# Mutating an antibody Fv against a bacterial carrier domain

The starting design is an antibody Fv modelled against a largely helical face of a bacterial carrier domain-containing protein, with VH making most of the contact.

Target sequence: MTEFTIDDLRRIMRGSAGAEDGERLDGDALDADFADLGYDSLAVLEIHSQIENTFDLTLPDDALSRMRTPRETVSVVNACIGNTGEGE

Starting design: VH: QVQLVQSGAEVKKPGSSVKVSCKASGGTFSNVLIHWVRQAPGQGLEWMGGILPALDMTDYNQRFKGRVTITADESTSTAYMELSSLRSEDTAVYYCARPLKSGNPGQYFGYWGQGTLVTVSS VL: DIVMTQTPLSLSVTPGQPASISCRSSQSLVRSTGNNYLHWYLQKPGQSPQLLIYFASNRASGVPDRFSGSGSGTDFTLKISRVEAEDVGVYYCMQGIKTPFTFGQGTKLEIK

Co-folded model of the target and the binder:
Amino acid sequence: MTEFTIDDLRRIMRGSAGAEDGERLDGDALDADFADLGYDSLAVLEIHSQIENTFDLTLPDDALSRMRTPRETVSVVNACIGNTGEGE
Amino acid sequence: QVQLVQSGAEVKKPGSSVKVSCKASGGTFSNVLIHWVRQAPGQGLEWMGGILPALDMTDYNQRFKGRVTITADESTSTAYMELSSLRSEDTAVYYCARPLKSGNPGQYFGYWGQGTLVTVSS
Amino acid sequence: DIVMTQTPLSLSVTPGQPASISCRSSQSLVRSTGNNYLHWYLQKPGQSPQLLIYFASNRASGVPDRFSGSGSGTDFTLKISRVEAEDVGVYYCMQGIKTPFTFGQGTKLEIK
């Protein structure tokens, strides 16, 4: 089963515009808002897009509101992966 | 079927503030950047800033930082742009805009409001 | 800020003839994903701007196929294969890769 991991998110965050904090995702940083980690709205949208491209997913319209932190992001994406078979 | 409907034209005195609304319908509101772009008479387009309502994240063009505040009300699907300390140079048409799809990397303005003329005169 | 430079700033075209507008950015607009974050808009007289081309070469819905975009990196071109009267207005390129998002000065297209 494909699983989206915090390491997958780290790689994606390293690839977004100017964001170094993705390499330091551990402990309390997993629960920090992306804004507090130095990501602007454009960087967050790029992360969202790269998740969809990398895992060949279409995230639901309300996904972004549930993806305030790195930990929530991993959770939302994995919930979406689990539902892929149901969507078909 | 996405529509962005803006508040009406305003005439303001120098030194005052203006708050323009942009009501979205026919699509998602919270998951897209809502942008504000202005155009002075006979001039080009200038990006002012934007908000991602789902995360309450804002970005501002530094030229306007300190004078522009962008907010959103998810319950009414309405974004607001407030420009303070108005000068005659702020006379312009103010547009809201958003991309065609949520979650899109890089920003392009697929839907535009009808524009709001703000005139600053004594 | 990324500076966007359009040439020419004005075009006068006989109907049915081609037109070409150049846009150059001071920094590359391509990311590792391969997309070029360069977009084209048309503002017809008295109207809001409308999206013509996004990501350098994709036509927005309802845009006629006589409009095409090309280019990569820092140099981009909008072409109209056969200009029609409805194409009158001001054309803007815009970079959407990095805030502040910036526009070219505009190219005014008129019918000769």

Numbering is sequential along each chain. VH Leu33 and the CDR-H2 residues VH Leu52, Ala54, Leu55 and Met57 cover a patch that includes target Ser41, Val44, Leu45 and Leu64. VH Asn31 hydrogen-bonds to the backbone of target Asp61, and VH Asp59 to target Ser41. VH Pro105 rests on target Glu46 and Ser49, VH Gln107 and VL Phe101 meet target Leu42, and VL Arg31 forms a salt bridge with target Glu46.

All structures and effects here are computed predictions, and none is confirmed by experiment.

## Trial 1: VH Asn31Asp + Leu55Pro + Gln107Tyr

This combination heavily underperforms the starting baseline in silico. No reliable pose emerges, so new contacts cannot be read. VH Asp31 may repel target Asp61, and proline may distort CDR-H2, but neither effect is isolated.

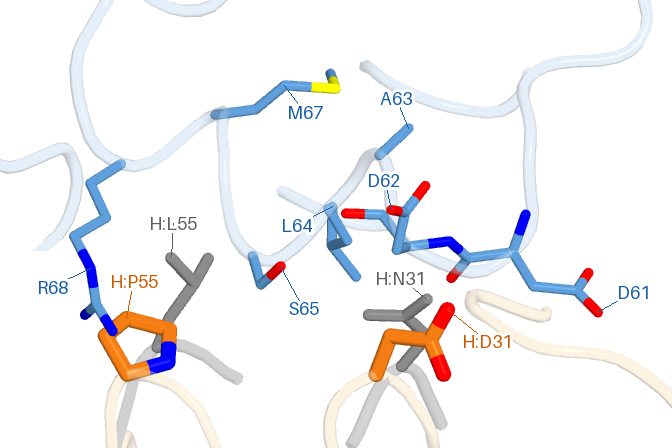
VH Asn31Asp + Leu55Pro laid onto the earlier pose near target Asp61, Leu64 and Arg68, with old side chains gray, new ones orange and target residues blue. The close-ups each come from a single predicted structure, whose polar contacts are dashed; the text follows the consensus of the predictions, so the two can differ.

## Trial 2: VH Asn31Val + Leu52Ile + Asn104Phe

The predicted effect is strongly negative, and the Fv's placement becomes uncertain. Valine cannot reproduce the side-chain hydrogen bond to target Asp61, while phenylalanine adds bulk where VH Asn104 only grazes target Leu45. Any of the mutations could be responsible.

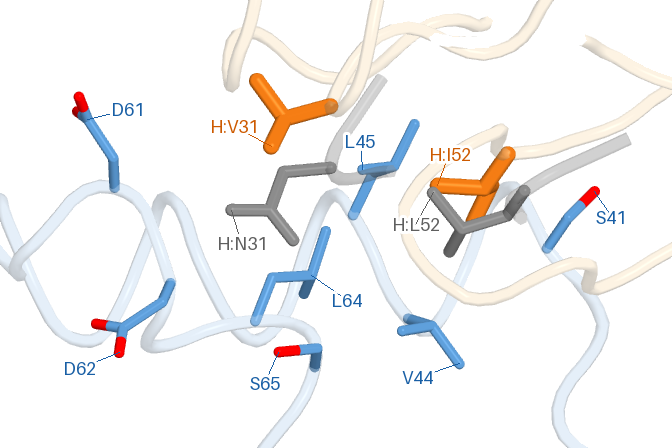
VH Leu52Ile + Asn31Val with target Ser41, Leu45, Asp61 and Leu64.

## Trial 3: VH Asn31Tyr + VH Pro105Tyr + VL Lys98Gln

In silico, this set falls far below the baseline and yields no trustworthy pose. The tyrosines may be too large for sites against target Leu64 and Glu46. VL Lys98 only brushes target Leu42 beforehand, and its share is unknown.

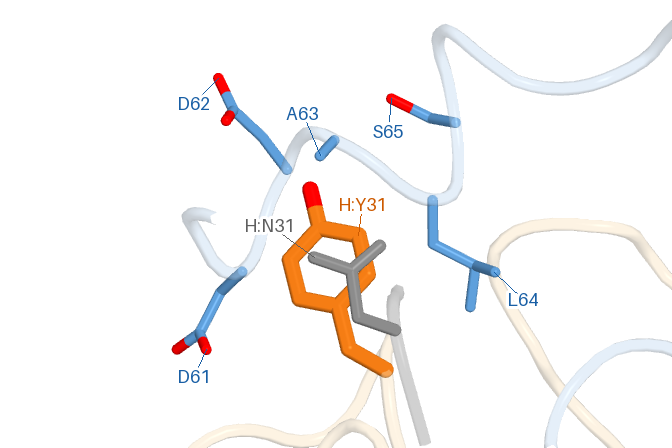
VH Asn31Tyr beside target Asp61 through Ser65.

## Trial 4: VH Leu55Trp + Met57Asp + Pro105Asn

This variant underperforms in silico. VH Trp55 keeps target Arg68 but trades Leu64 for Phe34 and Val44. VH Asp57 hydrogen-bonds to target Ser41 while giving up Ala35, Asp40 and Val44, and VH Asn105 replaces proline's packing with a backbone hydrogen bond to target Ser49.

Elsewhere, VL Tyr37 gains a hydrogen bond to target Glu46, and VH Ala54 loses target Ser65. The added polar contacts apparently fail to repay the lost packing.

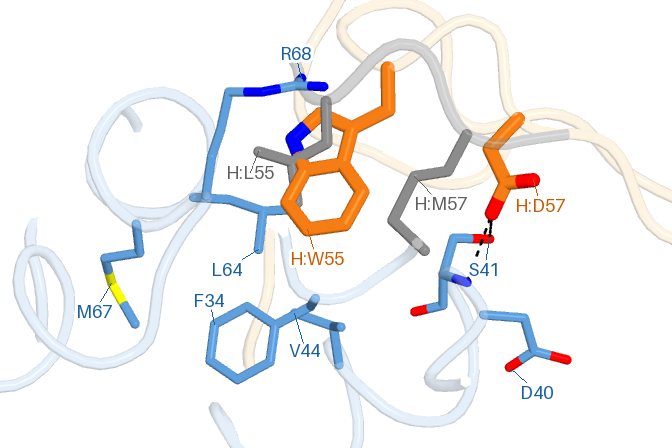
VH Leu55Trp + Met57Asp among target Phe34, Ser41, Val44 and Arg68.

## Trial 5: VH Leu33Ile

Leu33Ile outperforms in silico and becomes the baseline. Either side chain lies against target Ser41 and Leu45, so the partners alone do not explain the gain. Isoleucine branches closer to the backbone and may fit the same surface more snugly.

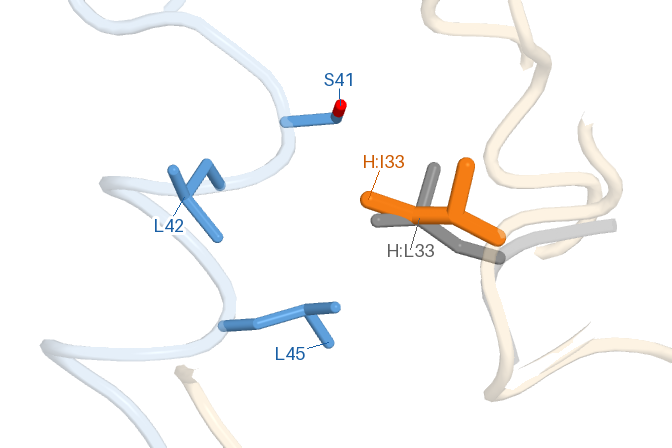
VH Leu33Ile facing target Ser41, Leu42 and Leu45.

## Trial 6: VH Asn31Phe + VH Ile33Asn + VL Arg31Lys

Together these have a large negative predicted effect, with no dependable pose. Phenylalanine removes the amide that bonds to target Asp61, asparagine puts a polar group where isoleucine meets target Leu45, and lysine alters the partner of target Glu46. Each could contribute.

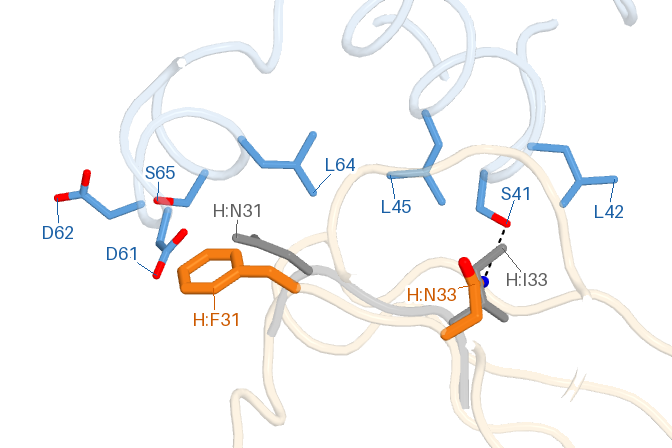
VH Asn31Phe + Ile33Asn near target Ser41, Leu45, Asp61 and Leu64.

## Trial 7: VH Leu55Tyr + Asp59Lys + Gly103Thr

The variant underperforms by a wide margin in silico and cannot be placed confidently. Lysine looks complementary to target Asp40, but it replaces the aspartate that bonds to target Ser41. Tyrosine and threonine may also crowd target Leu64 and Leu45, respectively.

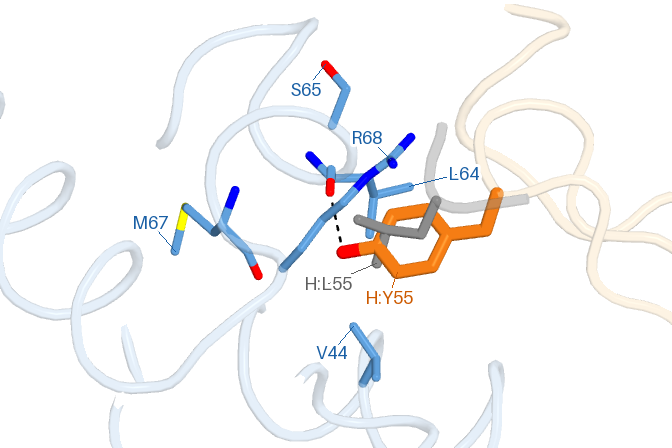
VH Leu55Tyr beside target Val44, Leu64 and Arg68.

## Trial 8: VH Asp59Leu

For Asp59Leu, the predicted effect is strongly negative. Leucine removes the like charge near target Asp40 and lies against that residue, but the hydrogen bond to target Ser41 disappears. VH Ala54 also loses target Ser65. The bond seems to be worth more than relief from the repulsion.

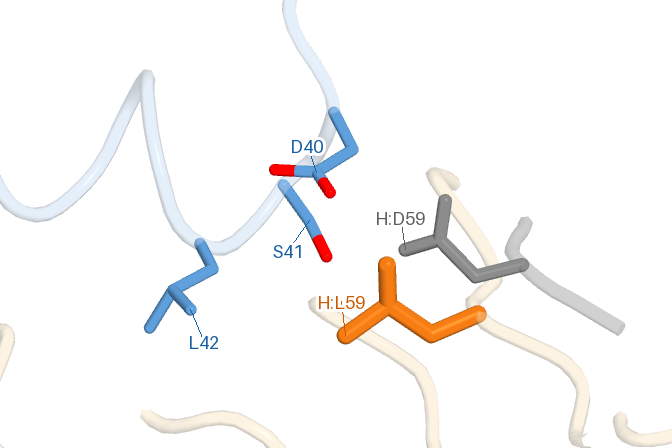
VH Asp59Leu with target Asp40, Ser41 and Leu42.

## Trial 9: VH Asn31Lys

Asn31Lys greatly underperforms in silico, leaving the pose unresolved. Asparagine touches target Leu64 and bonds to the backbone of target Asp61, so its short amide probably matters more than an opposite charge. Losing it could also account for the earlier combinations that mutate this position.

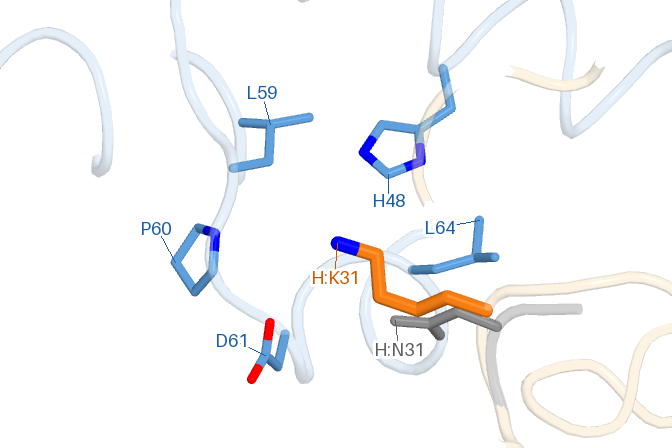
VH Asn31Lys near target His48, Asp61 and Leu64.

## Trial 10: VH Ala54Arg

The predicted effect of Ala54Arg is negative. Arginine keeps target Ser65 but loses Leu64, which also drops out of contact with VH Leu52. A small side chain may let CDR-H2 sit closer to this hydrophobic spot.

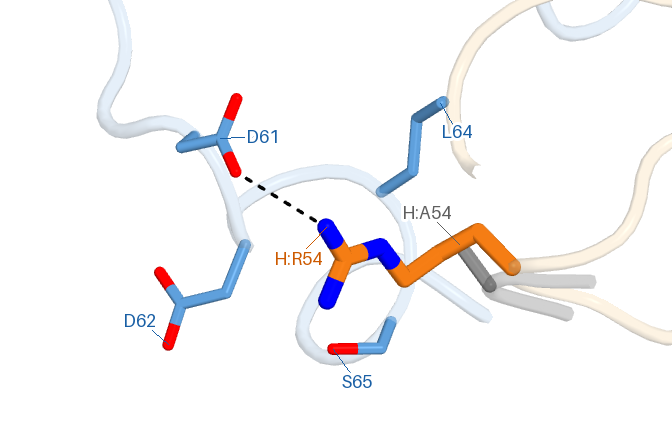
VH Ala54Arg beside target Asp61, Asp62, Leu64 and Ser65.

## Trial 11: VH Asp59Ser

Asp59Ser underperforms sharply in silico. Serine only skims target Asp40 and Ser41, and the hydrogen bond is gone. Taken with the leucine result, this suggests the position needs a polar group with enough reach to engage target Ser41.

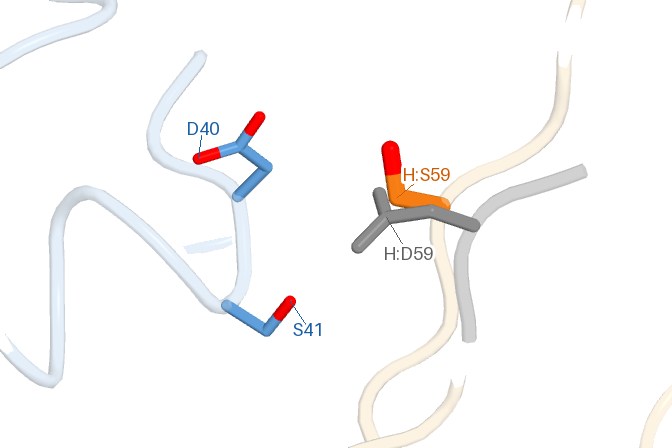
VH Asp59Ser opposite target Asp40 and Ser41.

## Trial 12: VH Ala54Thr + VH Pro105Leu + VL Arg31Lys

Here the predicted effect is large and negative. VH Thr54 retains target Leu64 and Ser65, and VL Lys31 retains the salt bridge to target Glu46. VH Leu105 extends from target Glu46 to Ser49 and Gln50, and it and VH Gly103 gain backbone hydrogen bonds to target Ser49. These richer contacts do not explain the decline.

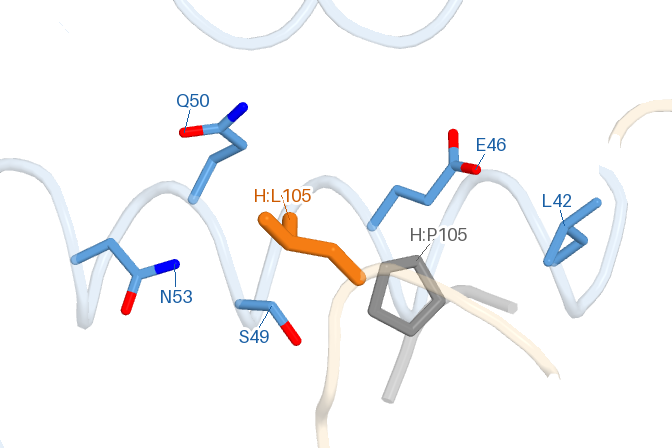
VH Pro105Leu among target Glu46, Ser49 and Gln50.

## Trial 13: VH Ile33Val

In silico, Ile33Val heavily underperforms the baseline. One carbon smaller, valine scarcely reaches target Ser41 and Leu45, and a new hydrogen bond from VL Tyr37 to target Glu46 does not compensate. The site appears to need isoleucine's volume as well as its branching.

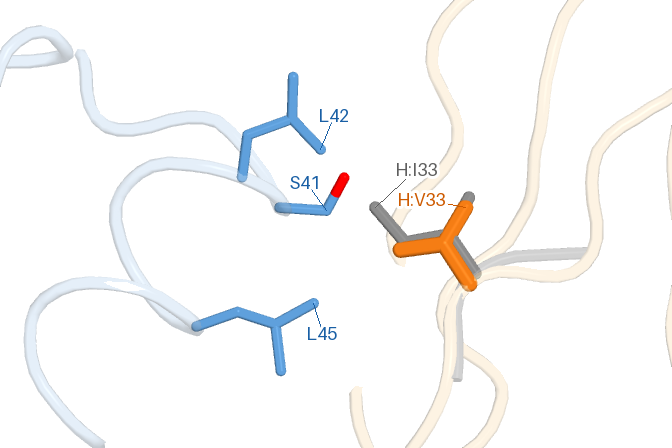
VH Ile33Val facing target Ser41, Leu42 and Leu45.

## Trial 14: VH Lys101Asp

Lys101Asp has a positive predicted effect and joins VH Leu33Ile in the baseline. Neither side chain makes a persistent target contact, so direct interactions offer no explanation. The charge reversal might influence the shape of CDR-H3.

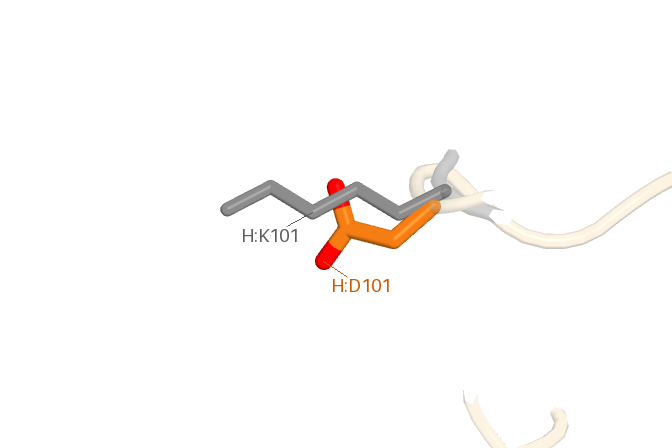
VH Lys101Asp, with no target residue close enough to draw.

## Trial 15: VH Leu55Phe

Leu55Phe underperforms severely in silico and gives no reliable pose. The baseline leucine nestles against target Leu64, Ser65 and Arg68, with a backbone hydrogen bond to that arginine. Phenylalanine is also hydrophobic, so shape is the likelier problem, consistent with the combinations containing tryptophan or tyrosine here.

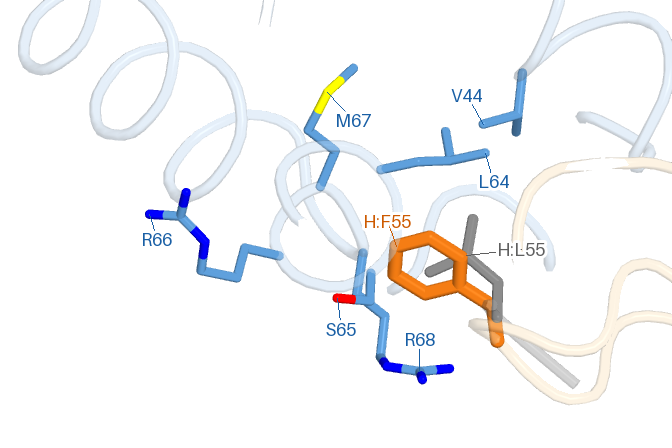
VH Leu55Phe laid onto the earlier pose near target Leu64, Ser65 and Arg68.

## Trial 16: VH Leu52Ile + Met57Phe + Pro105Lys

The combined predicted effect is negative. VH Ile52 exchanges target Leu64 for Val44, VH Phe57 keeps methionine's partners, and VH Lys105 holds target Ser49 but loses Leu45 and Glu46. VL Thr99 gains a hydrogen bond to target Asp40, while VH Ala54 loses target Ser65. Reduced coverage of the target's leucines is a plausible cause.

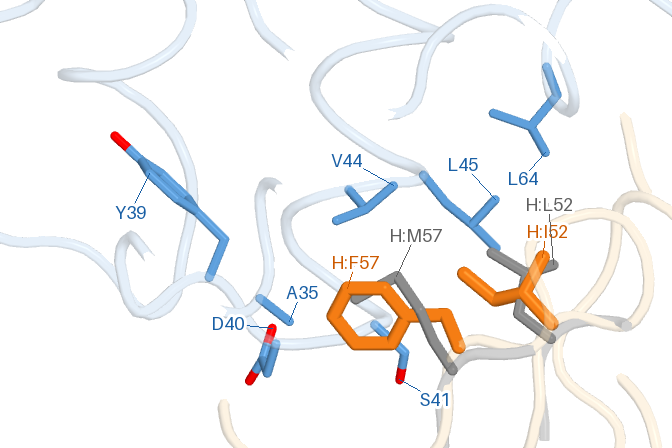
VH Met57Phe + Leu52Ile with target Ala35, Ser41, Val44 and Leu64.

## Trial 17: VH Ile33Glu + VH Met57Leu + VL Phe101Leu

This set greatly underperforms in silico, and its pose is uncertain. Burying glutamate against target Leu45 would probably be costly, although the new leucines could also disturb packing around target Val44 and Leu42.

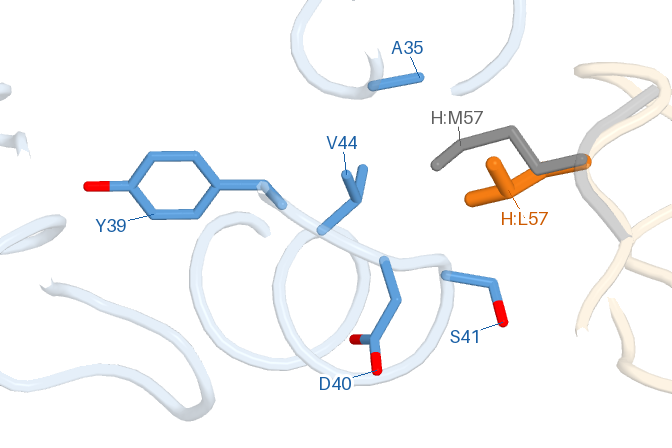
VH Met57Leu laid onto the earlier pose beside target Ala35, Asp40, Ser41 and Val44.

## Trial 18: VL Tyr37Asp + Thr99Phe + Phe101Gly

This combination outperforms in silico and becomes the baseline. Where VL Thr99 only grazes target Asp40, phenylalanine lies against Asp40 and Leu42. VL Gly101 gives up target Leu42, so the aromatic contact effectively moves along CDR-L3. VL Asp37 loses tyrosine's faint contact with target Glu46.

VH Ile33 now also reaches target Leu42, and VL Ser32 hydrogen-bonds to the backbone of target Gly15. Removing the old rings may make room for the new one, but no mutation can be credited alone.

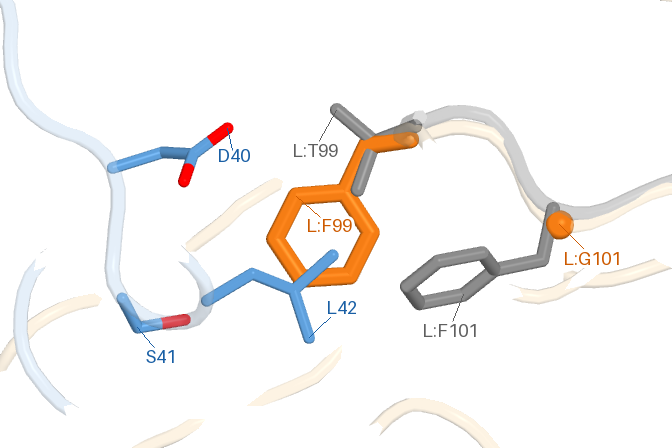
VL Thr99Phe + Phe101Gly beside target Asp40, Ser41 and Leu42.

## VH Leu33Ile + Lys101Asp with VL Tyr37Asp + Thr99Phe + Phe101Gly

The best design overall carries these mutations and far outperforms the start in silico, with a confidently predicted interface.

Final design: VH: QVQLVQSGAEVKKPGSSVKVSCKASGGTFSNVIIHWVRQAPGQGLEWMGGILPALDMTDYNQRFKGRVTITADESTSTAYMELSSLRSEDTAVYYCARPLDSGNPGQYFGYWGQGTLVTVSS VL: DIVMTQTPLSLSVTPGQPASISCRSSQSLVRSTGNNDLHWYLQKPGQSPQLLIYFASNRASGVPDRFSGSGSGTDFTLKISRVEAEDVGVYYCMQGIKFPGTFGQGTKLEIK

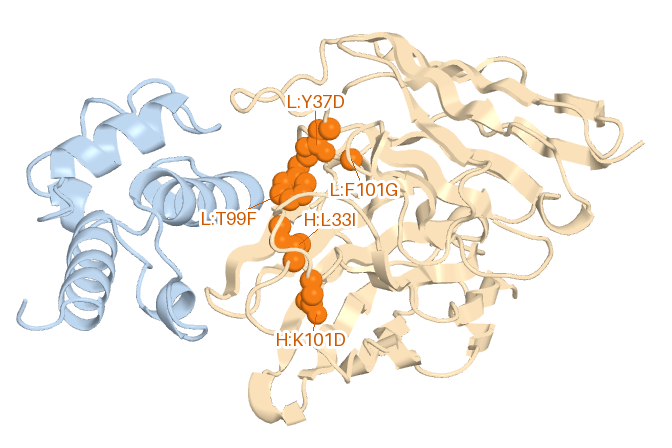
The whole final complex, with the target pale blue, the binder pale orange and side chains that differ from the start as orange spheres.

## What this target wants from a binder

The predictions favor closely fitted hydrophobic side chains over target Leu42, Val44, Leu45 and Leu64. The clearest preferences are isoleucine at VH 33, small alanine at VH 54 and leucine at VH 55. VH Leu52, Met57 and Pro105 and the ring of VL Phe99 extend this surface, though they are tested only in combinations.

The favored polar anchors are VH Asn31 to the backbone of target Asp61 and VH Asp59 to target Ser41, despite the neighboring negative charge. VL Arg31 keeps its salt bridge to target Glu46, and aspartate is preferred to lysine at VH 101 for unclear reasons.

The predictions argue against replacing those VH anchors, shrinking VH 33, or putting arginine at VH 54 or an aromatic ring at VH 55. On this surface they favor precise fit over simply adding contacts or opposite charges.